Substitutions in a minibinder against 6-phosphogluconolactonase

The target is 6-phosphogluconolactonase from Streptomyces.

Target sequence: MRFDLVHLGLGPDGHTASLVPRDPVLEVSDRLVALTTPYMGHQRMTLTYPALARAQQVLWLITGADKREPLSRLVAGDRSIPAGRVEAAASLVLADAAAGQGPARVDAQSPARP

Starting binder: GLEEAKRILISFAKDISEILLPGVEIEEPEIPDDYVIVYKVEPEKRRSPEEIAEKIEELLKEYPDIKAFPLPGNETFFELN

All structures and binding outcomes described here come from computation, and none has been measured.

1. F69L greatly reduces predicted binding relative to the starting binder, which remains the working design. F69, in the binder's second strand, has no persistent contact with the target, yet the mutant cannot be placed reliably. The contacts do not explain this; the ring may support the binder's own fold.

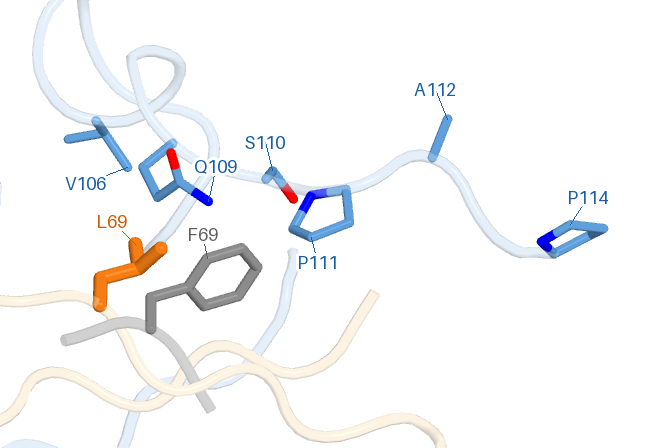
Binder substitution F69L, with the old side chain in gray, the new one in orange and target residues, including V106, P111 and P114, in blue. Throughout, dashed lines are the polar contacts of just the one model drawn; a bond that most other predictions lack is treated as absent in the text.

2. S17Q is disfavored by the calculation. S17, in the binder's first helix, hydrogen-bonds to target H7, whereas the mutant has no well-defined binding mode. Glutamine can also form hydrogen bonds, but it is probably too long for the spacing that suits serine.

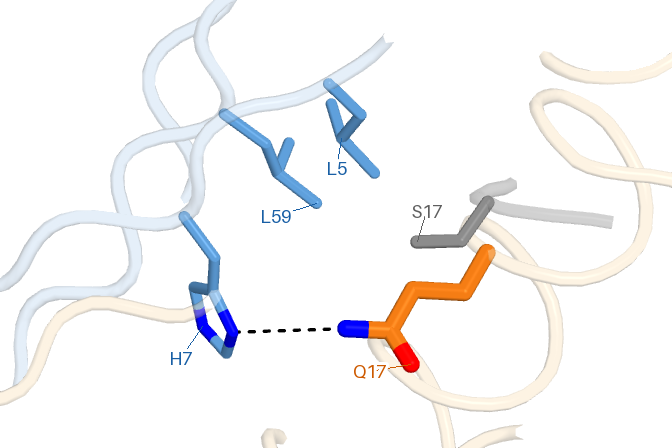
Binder S17Q beside target L5, H7 and L59.

3. E79T leaves predicted binding essentially unchanged and is not kept. In the binder's third strand, E79 rests against target A97 and G100; threonine instead hydrogen-bonds to the G100 backbone. Elsewhere, binder A13 loses its packing against target L61, as does binder I37 against target H7. The gain and losses may roughly cancel.

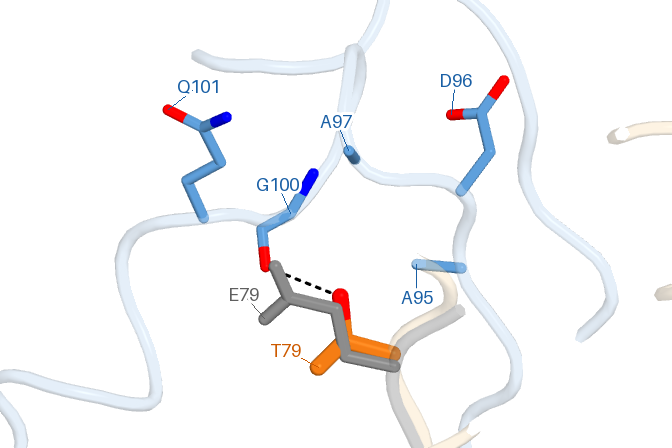
Binder E79T with target A97, G100 and Q101.

4. With Y39F, predicted binding is weaker. Y39, in the binder's first strand, pairs its backbone with target D4 and L5 and lies against L5 and H7. The mutant's placement is uncertain. Since phenylalanine keeps the ring, the hydroxyl appears useful, although the contacts reveal no partner for it.

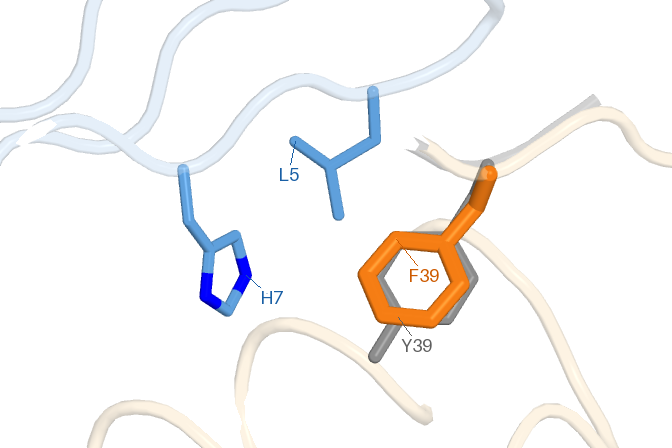
Binder Y39F next to target L5 and H7.

5. The predicted effect of L9M is negative. From the binder's first helix, L9 touches target A95 and D96, but no dependable complex emerges with methionine. Both residues are hydrophobic, so branched leucine may simply fit better than a longer, more flexible chain.

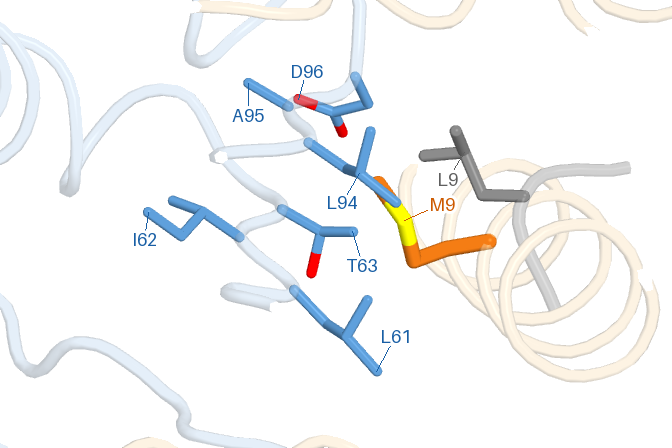
Binder L9M near target L61, A95 and D96.

6. F77V makes little difference to predicted binding, and phenylalanine stays. F77, in the binder's third strand, spans target L71, V75, V93, A95 and G100. Valine reaches only V93, and binder I37 stops packing against target H7. The ring's broad coverage thus seems dispensable, perhaps because valine is still nonpolar and is well suited to a strand.

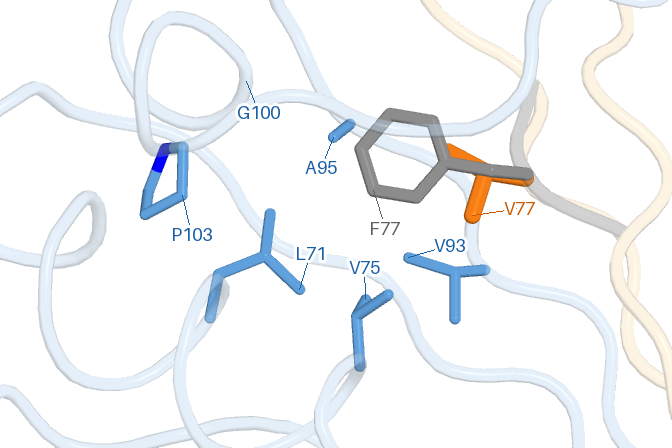
Binder F77V among target L71, V75, V93 and A95.

7. F77Y reduces predicted binding. Where binder F77 covers the hydrophobic patch around target L71, V75 and V93, the mutant yields no trustworthy arrangement. The added hydroxyl may crowd the patch or be buried without a partner. Together with the valine result, this suggests that the site accepts a smaller nonpolar group more readily than a larger, more polar one.

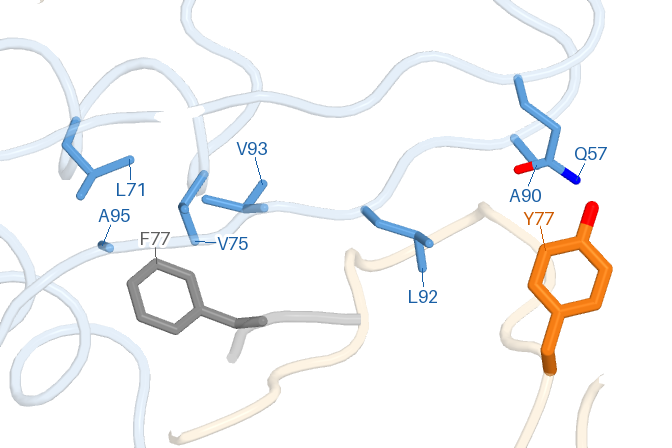
Binder F77Y overlaid on the earlier design's pose, with target L71, V75 and V93.

8. L21V is strongly disfavored by the calculation. L21, in the loop after the binder's first helix, makes hydrophobic contact with target L5. The mutant's contacts cannot be assigned with confidence, but valine is shorter and may fail to reach across the gap.

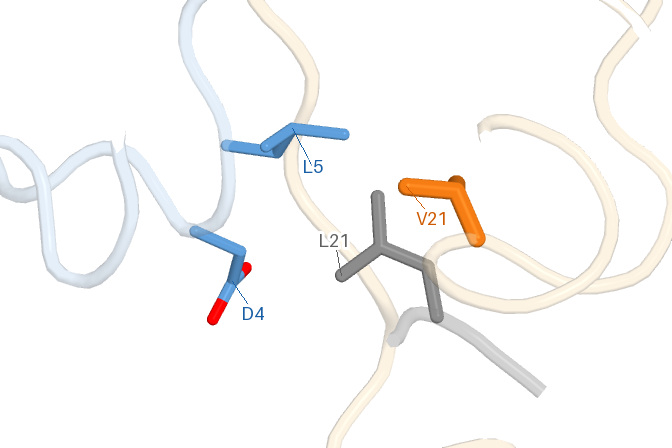
Binder L21V beside target D4 and L5.

9. A13L gives weaker predicted binding. The methyl group of A13, in the binder's first helix, sits against target L61, while the leucine mutant lacks a clear bound position. The extra bulk plausibly pushes the helix away from a surface it already approaches closely.

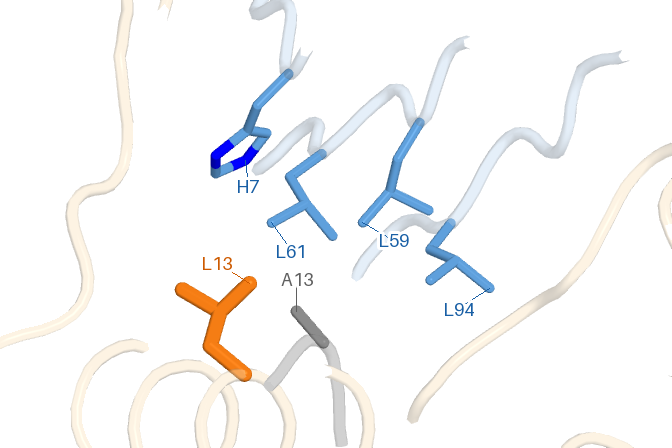
Binder A13L with target H7, L59, L61 and L94.

10. For L80Q, the predicted effect is strongly negative. L80, in the binder's third strand, forms main-chain hydrogen bonds with target A95 and A97. Glutamine could make these too, so they do not explain why the complex becomes uncertain. The nonpolar side chain may help hold the strand in place within the binder.

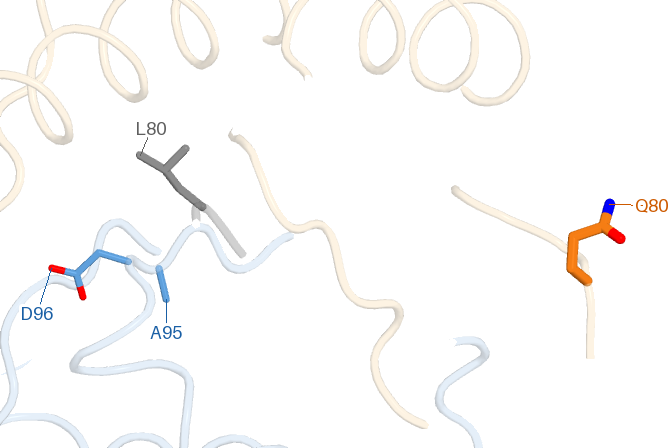
Binder L80Q superimposed on the earlier design's pose, near target A95 and D96.

11. V41L makes predicted binding much weaker. Just past the binder's first strand, V41 touches target D4 and hydrogen-bonds to it through the binder's main chain. No reliable placement is found with leucine, whose greater length and different branching may distort this loop.

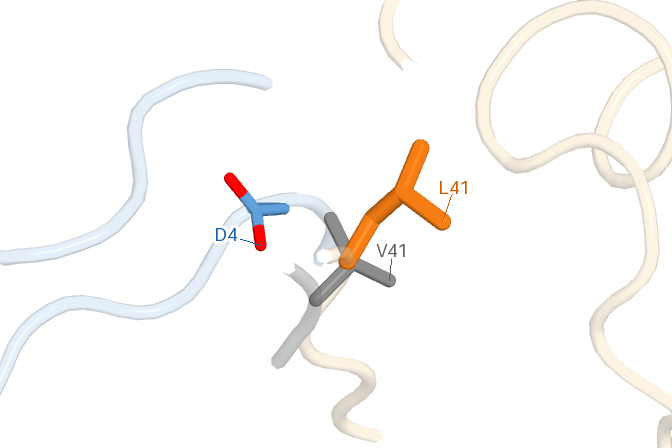
Binder V41L next to target D4.

12. E75Q greatly improves predicted binding, and this mutant becomes the working design. E75, in the binder's third strand, only grazes target S91, whereas glutamine hydrogen-bonds to the backbone of target V75. An amide can donate a hydrogen bond to a backbone carbonyl and a carboxylate cannot, which probably contributes to the gain. Binder A13 and I16 also come into contact with target L59, while binder I37 loses its packing against target H7.

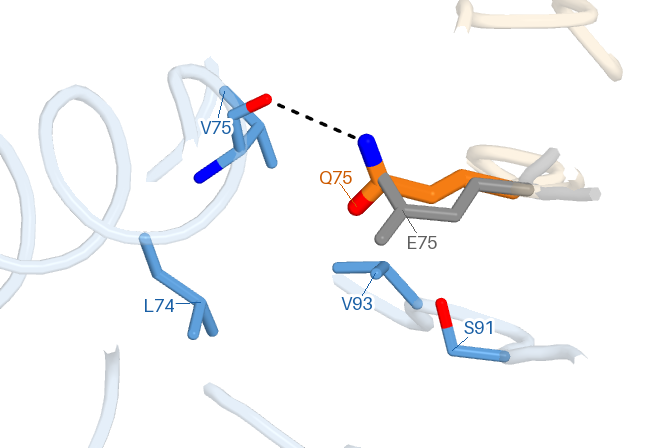
Binder E75Q with target L74, V75, S91 and V93.

13. D34E sharply reduces predicted binding relative to the new working design. D34, in the loop before the binder's first strand, forms a salt bridge with target R44; the mutant's binding mode is unresolved. Because the charge is conserved, the likely cause is geometry, with the extra methylene displacing the carboxylate or altering the loop.

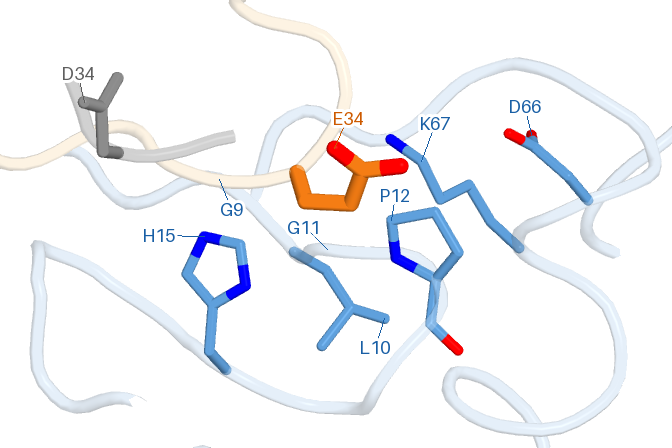
Binder D34E overlaid on the earlier design's pose, near target G11, H15 and K67.

14. The calculation strongly disfavors E79R. In the working design, binder E79 touches target A97 and hydrogen-bonds to the backbone of target G102, but arginine gives no convincing complex. Neutral threonine was tolerated earlier, so arginine's bulk or positive charge is a likelier cause than loss of the acid.

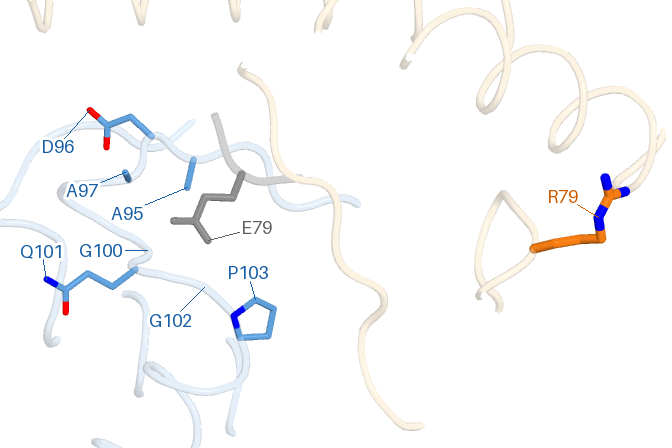
Binder E79R superimposed on the earlier design's pose, with target A97, G100 and G102.

15. With I37R, predicted binding is stronger, and the substitution joins E75Q in the working design. Both residues pair the backbone of the binder's first strand with target H7, but arginine also lies against that histidine, as its long chain and flat guanidinium group are suited to do. Binder I31 gains contact with target T63, binder D33 a main-chain hydrogen bond with target L10, and binder Y35 a hydrogen bond to target H7. Packing of binder I16 against target L59 and of binder Y39 against target L5 is lost. The benefit may therefore come partly from a better-seated loop.

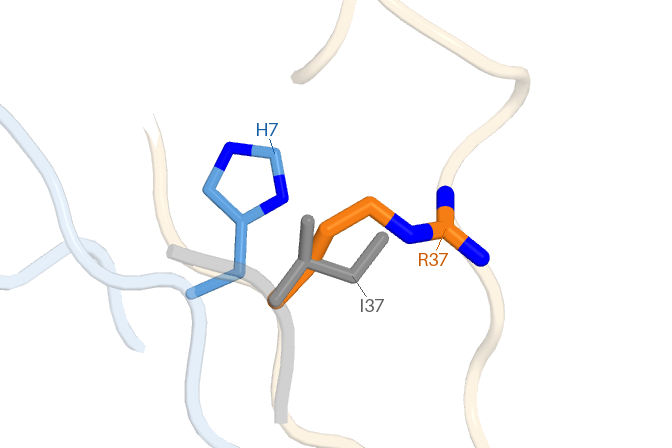
Binder I37R beside target H7.

16. I31L has a roughly neutral predicted effect and is not carried forward. Either isomer at this binder loop position rests on target L61 and T63, suggesting that hydrophobic bulk matters more here than branching. Binder K6 loses contact with target T63, and binder Q75 with target S91, at no evident cost.

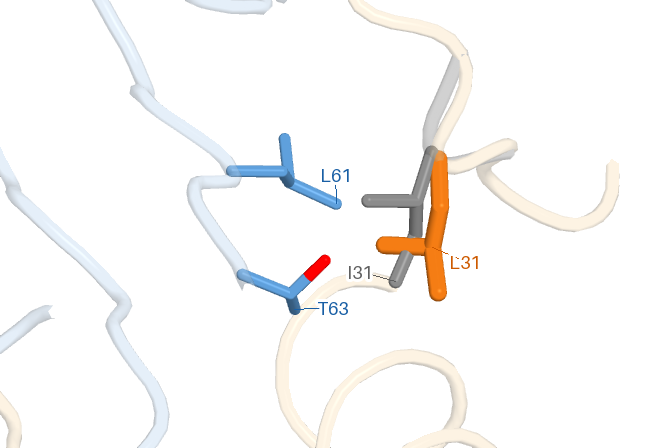
Binder I31L with target L61 and T63.

17. R37V reduces predicted binding, so arginine stays. Valine preserves the binder's backbone pairing with target H7 but not the packing against it, and binder E79 loses a hydrogen bond to the backbone of target Q101. Like isoleucine in the E75Q design, valine seems too short to engage the histidine as arginine does.

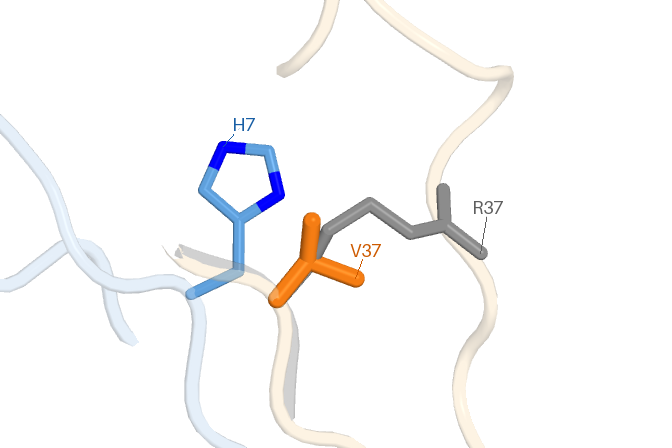
Binder R37V next to target H7.

The best design overall is I37R/E75Q, whose predicted binding is much stronger than that of the starting binder and whose interface is modelled with confidence.

Final binder: GLEEAKRILISFAKDISEILLPGVEIEEPEIPDDYVRVYKVEPEKRRSPEEIAEKIEELLKEYPDIKAFPLPGNQTFFELN

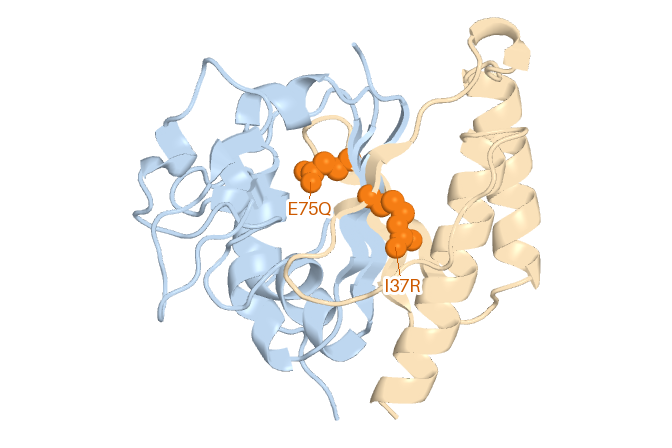
The final complex, with the target in pale blue, the binder in pale orange and the substituted side chains R37 and Q75 as orange spheres.

The predictions favor a binder that pairs backbones with two target segments: binder residues 35 to 39 along target D4 to G9, and binder residues 74 to 80 along target S91 to A97. On this framework, they favor glutamine at binder position 75, bonding to the backbone of target V75, and arginine at 37, lying against target H7. That histidine is also met by binder S17, Y35 and Y39, with serine preferred to glutamine at 17 and tyrosine to phenylalanine at 39. Binder D33, D34 and R46 supply complementary charges for target K67, R44 and D4, respectively.

Among the binder's nonpolar positions, the calculation prefers leucine at 9, 21 and 80, small alanine at 13, valine at 41 and phenylalanine at 69, although each was compared with just one alternative. It tolerates leucine at 31, valine at 77 and threonine at 79. It disfavors added length at 13, 17, 34 or 41, a shorter chain at 21, tyrosine at 77, arginine at 79 and polar glutamine at 80.